The target was a LuxR family transcriptional regulator, with this sequence: MDAIDTNLVFVIDDDDAFRRSLVFLLEDLDWRVEAFASAAEFLEVYPEPVAEAGCILLDIRMPLMSGMELQLKLNELGWITPIIFLTGHGDIEMAVQAMKLGAYGFLSKPFKDQVLLDEVAAAVRFAQQTRENLQRQQEAEEILARLSPREKQVANLLARGQSNRLIAQQLDISEKTVHIHRQNVMEKAEISSAAELAHLMLKADPHSLD

The starting minibinder had this sequence: PEGLSGPELIEYQREYRAQLAEIAAQKERDLDGILAKARAGKGELSPDEMAEFYEIMARNSREPAEVKAQMV

Structure prediction before any mutation:
């Protein structure tokens, strides 16, 4: 599967003139830009997460469904796209709460064009890295899913650096049986060392070797 | 990091997770501080307090992303 660039930027703001000015500014830098006048309009077009989404510029105050309410809905739907809130001076408590709920950042209106562009570029890079990390985790999870329950037990102890003798003692099996399971683990995971196994297991779950 | 044994990698990952946990905890404390100042100011921050908020936001959002990229 080819890597997907996260170069799609969404603008969600109910102020027509402001929204159009943001689109004009952002399109000048070759991002794909899609704009919406409301949270409901956005959700109608995008009811599920989009892999290409690199940034959501989101007005905090909108009629009917606020930016904060949309943030909660997007979290529920599984969006991992960075959200940058666009705020007015009176919106600080909401901005703080948005950050506690996982927003990437905020910009207080009025802001300079270059500040917006820099923050969107940073968010897009963050989205790309997050997507890549998730892909690596999922690949590691799929590889480890090939192991039987007993092979997973052996893999865990092997990754910790235990010898075949110690593994055999802990699992109450023969060293010959450990050797066989070790060979199967290495073969199924397509690795050649205990260090590679530790790396794979930690990539799939950073708590797996606690 | 490349070249680590399994046990060395496990120790590195534990230290990395501890760093992430401390970053998250500091972010929470920083945000709670800003919220308290906003409430004391009836929903507004002074210019100095606003500058502090932007500094907190810039620091926390960029550093966690870089640390996260170095995950195993």
């Amino acid at each position: 599967m080819d890597a997907i660039d996260t170069n799609l930027v969404f603008v969600i703001d109910d102020d027509d003139a402001f929204r159009r000015s943001l689109v004009f500014l952002l399109e000048d830098l070759d991002w794909r830009v899609e704009a919406f006048a409301s949270a409901a309009e956005f959700l109608e077009v995008y009811p599920e997460p989009v892999a290409e989404a690199g940034c959501i510029l989101l007005d905090i105050r909108m009629p009917l469904m606020s930016g904060m309410e949309l943030q909660l809905k997007l979290n529920e739907l599984g969006w991992i796209t960075p959200i940058i809130f666009l705020t007015g001076h009176g919106d600080i408590e909401m901005a703080v709460q948005a950050m506690k709920l996982g927003a990437y950042g905020f910009l207080s209106k009025p802001f300079k064009d270059q500040v917006l562009l820099d923050e969107v570029a940073a968010a897009v890079r963050f989205a790309q890295q997050t997507r890549e990390n998730l892909q690596r985790q999922q690949e590691a999870e799929e590889i480890l899913a090939r192991l039987s329950p007993r092979e997973k037990q052996v893999a865990n102890l092997l990754a910790r650096g235990q010898s075949n003798r110690l593994i055999a003692q802990q699992l109450d099996i023969s060293e010959k049986t450990v050797h066989i399971h070790r060979q199967n683990v290495m073969e199924k995971a397509e690795i050649s060392s205990a260090a590679e196994l530790a790396h794979l297991m930690l990539k799939a779950d950073p708590h797996s070797l606690d | 990091p490349e070249g680590l044994s399994g046990p060395e990698l496990i120790e590195y990952q534990r230290e990395y997770r501890a760093q992430l946990a401390e970053i998250a905890a500091q972010k929470e404390r920083d945000l709670d501080g800003i919220l308290a100042k906003a409430r004391a100011g009836k929903g507004e921050l002074s210019p100095d307090e606003m500058a502090e908020f932007y500094e907190i936001m810039a620091r926390n959002s960029r550093e966690p992303a870089e640390v996260k990229a170095q995950m195993v």

Every structure and binding effect described here was predicted by computation, not measured.

## Tyrosine 54

The first variant changed the binder's tyrosine 54 to glutamine and ranked about the same as the start. In the second helix, the tyrosine had rested on the target's Phe106 and hydrogen-bonded to the backbone of Ser108. Glutamine held neither contact, so both seemed dispensable. The starting design remained the template, the best so far and the basis for the next swap.

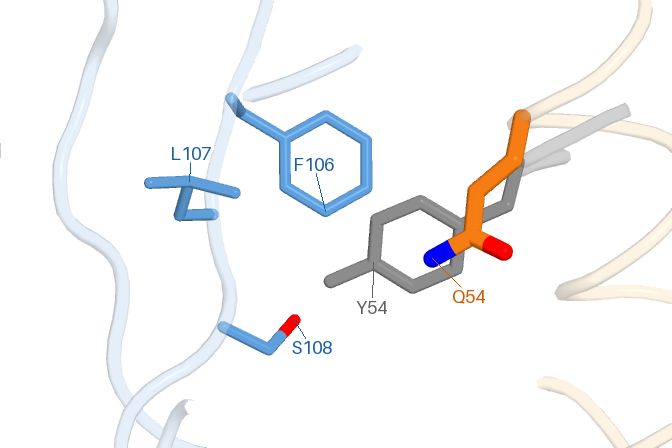
Tyrosine 54 to glutamine, with the old side chain in gray, the new one in orange, and the target's Phe106, Leu107 and Ser108 in blue. The close-ups each come from a single predicted structure, whose polar contacts are dashed; only those that persist from model to model count as bonds in the text.

## Tyrosine 54 and serine 61

Tyrosine 54 to proline, together with serine 61 to histidine, ranked worse. The histidine settled against the target's Tyr104, but the proline gave up the tyrosine's contacts and only grazed Glu119. The binder's Leu31 and Phe53 also lost the target's Val96, and Phe53 lost Ala95. Since glutamine had been tolerated at 54, proline may have distorted the helix, though the pair left the cause uncertain.

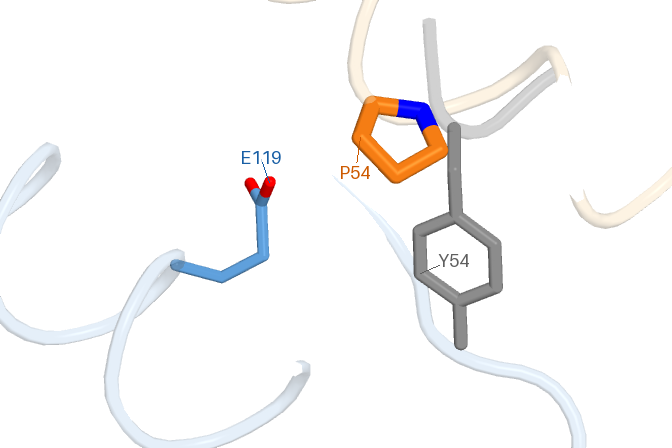
Tyrosine 54 to proline near the target's Glu119, with the old binder laid onto the new pose.

## Lysine 27

Swapping lysine 27 to tyrosine, in the first helix, was expected to help. Both side chains merely brushed the target's Met99. Elsewhere, the binder's Leu35 gained the target's Val96, while its Phe53 lost the target's Ala95. These contacts did not clearly explain the gain. The variant became the template.

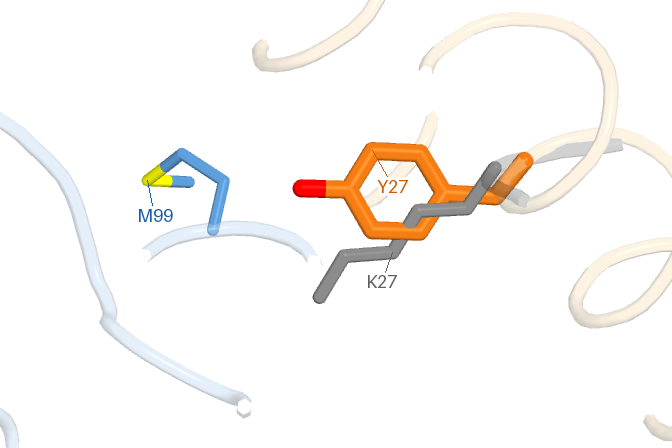
Lysine 27 to tyrosine beside the target's Met99.

## Valine 72

Valine 72 to isoleucine left the ranking essentially unchanged. At the binder's tail, neither the template's valine nor the larger isoleucine held a steady contact with the target. The binder's Arg14 lost its hydrogen bond to the backbone of the target's Leu209, at no evident cost.

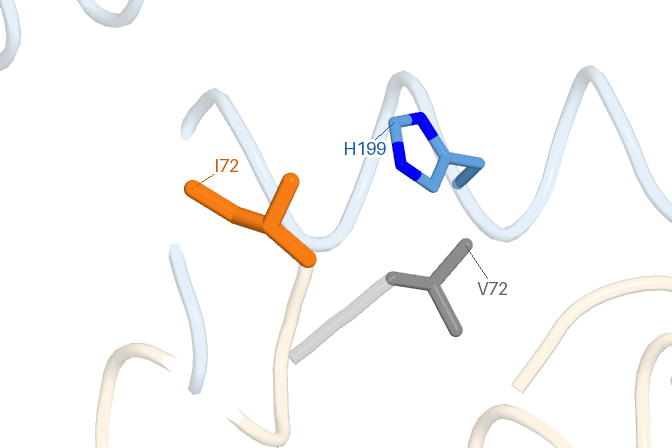
Valine 72 to isoleucine, shown with the target's His199.

## Valine 72 again

With valine 72 to tyrosine, the design again ranked level with the template. Even a large aromatic ring found no lasting partner, suggesting that this end of the chain contributed little. Valine stayed.

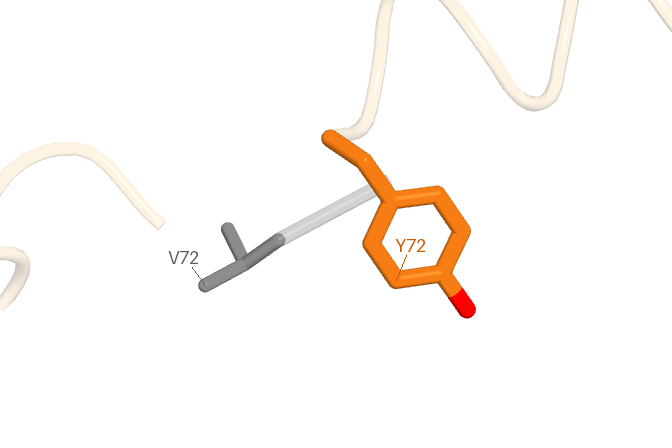
Valine 72 to tyrosine, with the old binder laid onto the new pose and no target residue near enough to draw.

## Alanine 38

Alanine 38 to valine ranked better. From the first helix, alanine had scarcely reached the target's Ile92 and Glu93, whereas valine packed against Glu93. Glutamate has a nonpolar stretch behind its charged tip, and valine's two extra methyl groups plausibly filled the space beside it. The template now carried Tyr27 and Val38.

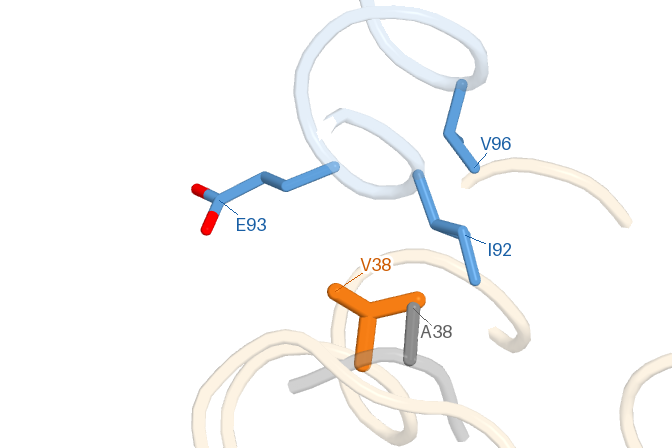
Alanine 38 to valine among the target's Ile92, Glu93 and Val96.

## Arginine 14 and phenylalanine 53

The next variant combined arginine 14 to histidine with phenylalanine 53 to tyrosine, and it ranked far worse. In the first helix, histidine gave up arginine's salt bridge to the target's Asp210 and its hydrogen bond to the Leu209 backbone. In the second, phenylalanine had lain against the target's Val96 and Phe106; tyrosine traded Val96 for Met99 and hydrogen-bonded to the Phe106 backbone.

Some contacts formed elsewhere, but the binder's Tyr54 and Met57 both came off the target's Phe106. Accommodating a hydroxyl may have disturbed this hydrophobic cluster, although neither swap was tested alone.

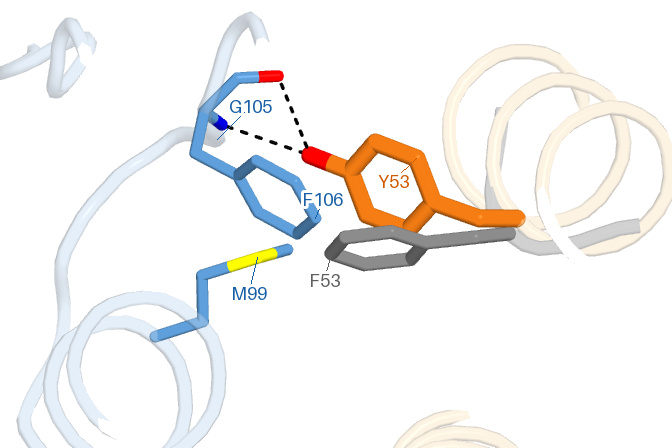
Phenylalanine 53 to tyrosine with the target's Met99, Gly105 and Phe106, the old binder laid onto the new pose.

## Glutamine 13

Glutamine 13 to methionine was expected neither to help nor to hurt. Both residues leaned from the first helix onto the target's Leu202, so a greasier side chain apparently added little. The binder's Arg17 lost a hydrogen bond to the target's His207, and the template stood.

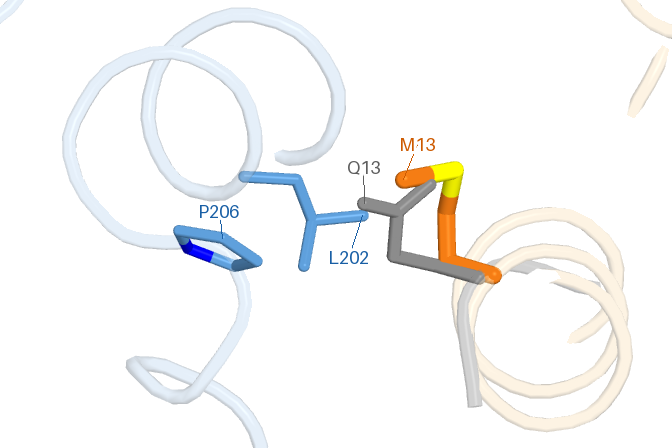
Glutamine 13 to methionine near the target's Leu202 and Pro206.

## Arginine 17 and phenylalanine 53

Changing arginine 17 to proline and phenylalanine 53 to glycine was expected to hurt badly. The arginine had engaged the target's Pro206, His207 and Asp210, and the phenylalanine its Val96 and Phe106. The variant could not be placed reliably on the target, so its contacts were unknown. Proline and glycine both tend to destabilize helices, and the damage could have come from the fold, the missing side chains or both.

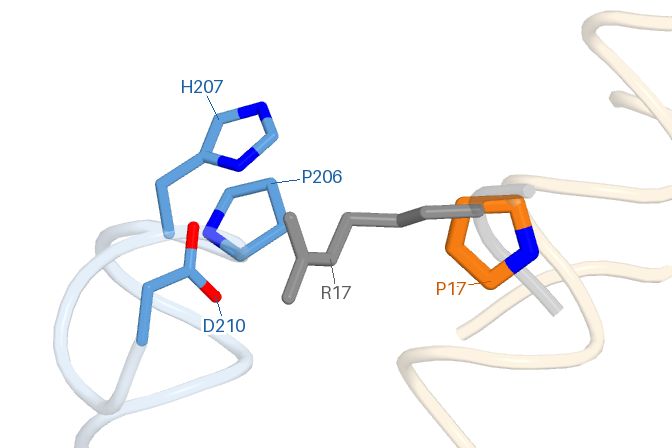
Arginine 17 to proline, shown with the target's Pro206, His207 and Asp210.

## Arginine 39 and phenylalanine 53

Arginine 39 to glutamine, paired with phenylalanine 53 to alanine, ranked worse. Neutral glutamine could not keep the first helix's salt bridge to the target's Glu93. Alanine fell short of the target's Val96 and Phe106, only skimming Ile92. The binder's Met57 picked up Val96, but its Leu45 and Met50 lost the target's Ile92 and Phe106, respectively. This again suggested a role for the phenyl ring, though the lost salt bridge may have shared the blame.

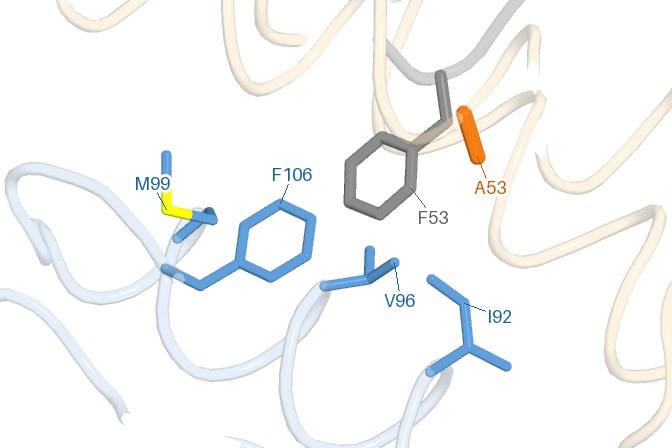
Phenylalanine 53 to alanine amid the target's Ile92, Val96, Met99 and Phe106.

## Arginine 14

On its own, arginine 14 to tyrosine made no real difference to the ranking and was not kept. Arginine had bonded to the target's Leu209 and Asp210, but it also sat near the target's positive Arg160. Tyrosine made no stable contact, so lost attraction and relieved repulsion may have cancelled. This tolerance made Tyr53 the likelier culprit in the earlier pairing with His14.

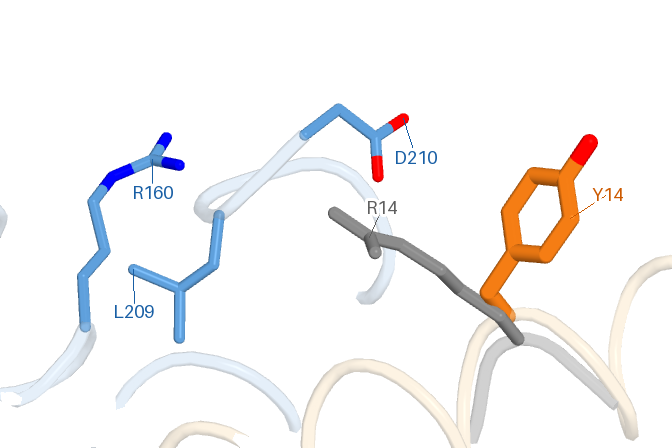
Arginine 14 to tyrosine with the target's Arg160, Leu209 and Asp210.

## Arginines 14 and 17

A variant carrying arginine 14 to lysine and arginine 17 to methionine ranked on a par with the template. Lysine found no steady partner, and methionine kept only the packing against the target's Pro206. Both salt bridges to the target's Asp210 disappeared, along with the arginines' hydrogen bonds. Such bonds compete with water, which may explain why they seemed worth so little here.

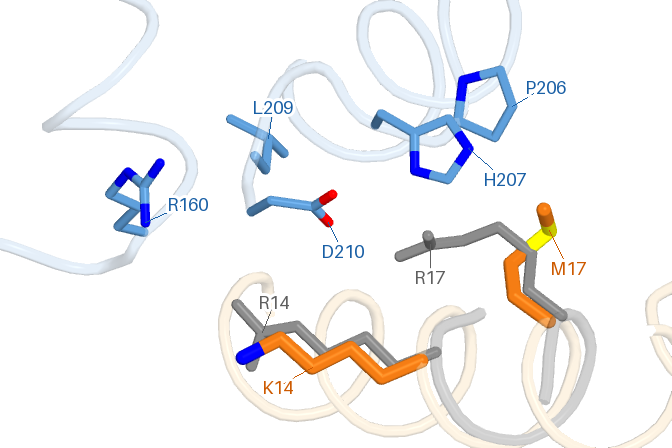
Arginine 14 to lysine and arginine 17 to methionine beside the target's Arg160, Pro206, His207, Leu209 and Asp210.

## Leucine 9

The ranking also held steady for leucine 9 to lysine. Early in the first helix, leucine had touched the target's Ala198, His199 and Leu202; lysine lay against Ala195 and His199. Its long carbon chain perhaps supplied enough of the same packing. The template kept leucine.

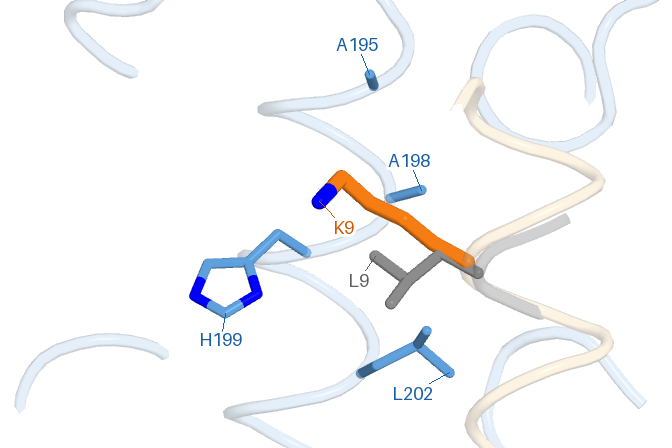
Leucine 9 to lysine near the target's Ala195, Ala198, His199 and Leu202.

## Proline 7 and methionine 57

Together, proline 7 to leucine and methionine 57 to arginine were expected to hurt. Leucine kept proline's contact with the target's Arg160 but lost Gly161. In the second helix, arginine stayed on the target's Met99 and gained a salt bridge to Glu119, but surrendered methionine's contact with Phe106. A charge may have been a poor trade for that hydrophobic packing, though its effect was not isolated.

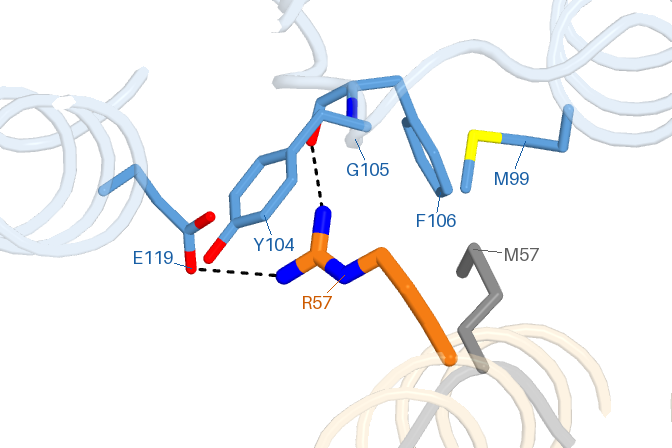
Methionine 57 to arginine with the target's Met99, Tyr104, Gly105, Phe106 and Glu119.

## Methionine 57 and serine 61

Methionine 57 to isoleucine, combined with serine 61 to histidine, ranked better. Isoleucine preserved the nonpolar contacts with the target's Met99 and Phe106. One helical turn along, where serine had lacked a steady partner, histidine packed against the target's Tyr104 and hydrogen-bonded to its backbone. The binder's Val38 also reached the target's Ile92.

The histidine offered a tempting explanation, but it had also appeared in the poorer variant with Pro54, and neither swap was tested alone. Both entered the template.

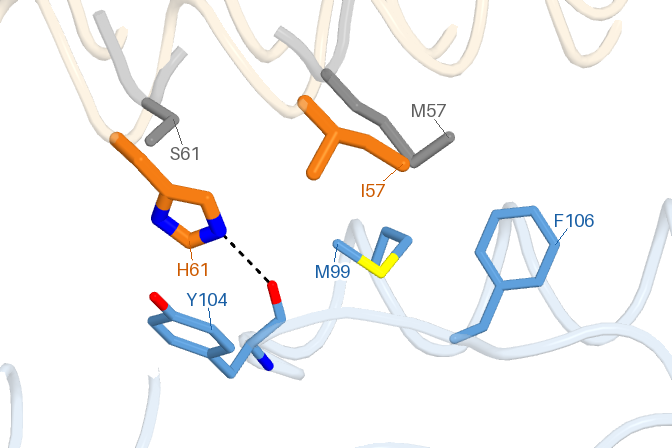
Methionine 57 to isoleucine and serine 61 to histidine beside the target's Met99, Tyr104 and Phe106.

## Proline 7

Proline 7 to serine ranked about even with the new template and was not carried forward. Serine let go of the target's Arg160 and Gly161, which proline had touched from the start of the first helix. That these contacts seemed expendable pointed toward Arg57 as the trouble in the earlier pair with Leu7.

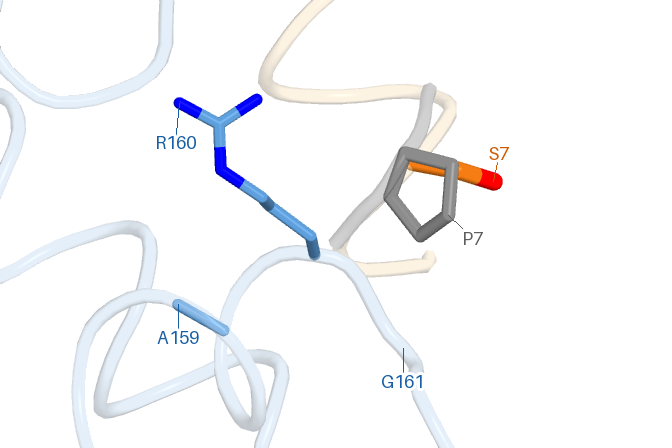
Proline 7 to serine near the target's Ala159, Arg160 and Gly161.

## Leucine 31

The single swap of leucine 31 to lysine ranked far worse. Like leucine, lysine reached from the first helix to the target's Met99 and Lys100, and it even added a hydrogen bond to the Met99 backbone. However, the salt bridge between the binder's Glu28 and the target's Lys100 broke. A positive charge probably suited neither the hydrophobic surface nor the neighbouring target lysine.

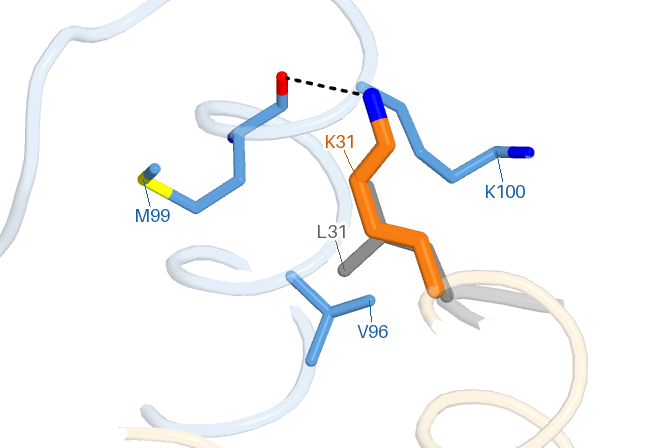
Leucine 31 to lysine against the target's Val96, Met99 and Lys100.

## What the predictions favored

The best design carried lysine 27 to tyrosine, alanine 38 to valine, methionine 57 to isoleucine and serine 61 to histidine. It ranked far better than the start, and its interface was predicted with confidence.

Its sequence was: PEGLSGPELIEYQREYRAQLAEIAAQYERDLDGILAKVRAGKGELSPDEMAEFYEIIARNHREPAEVKAQMV

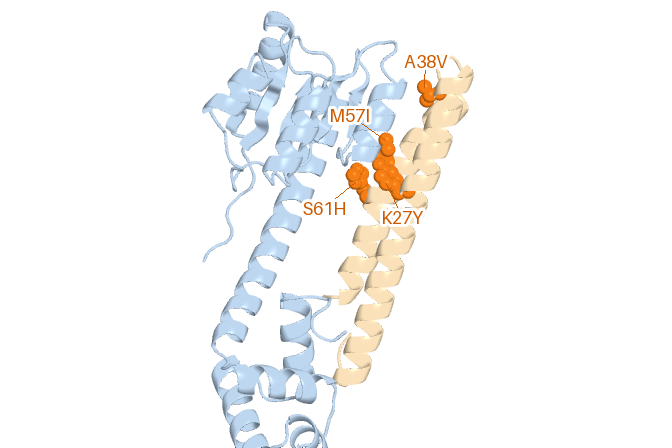
The whole final complex, with the target in pale blue, the binder in pale orange and the side chains that differ from the start as orange spheres.

The predictions favored hydrophobic coverage of the target's Ile92, Val96, Met99 and Phe106. On the binder, that meant leucine at 31, valine rather than alanine at 38 and, judging from paired swaps, phenylalanine at 53 and a nonpolar residue such as isoleucine at 57. Histidine at 61, facing the target's Tyr104, was favored alongside Ile57, and tyrosine at 27 was favored for unclear reasons. Around this patch, the best design kept salt bridges from its Glu28 and Asp32 to the target's Lys100, and from its Arg39 to the target's Glu93.

Binder positions 7, 9, 13, 14, 17, 54 and 72 each tolerated at least one swap without gain. The predictions argued most directly against lysine at 31. Less directly, they argued against arginine at 57, against shrinking Phe53 or adding a hydroxyl to it, and against proline or glycine in the middle of the helices.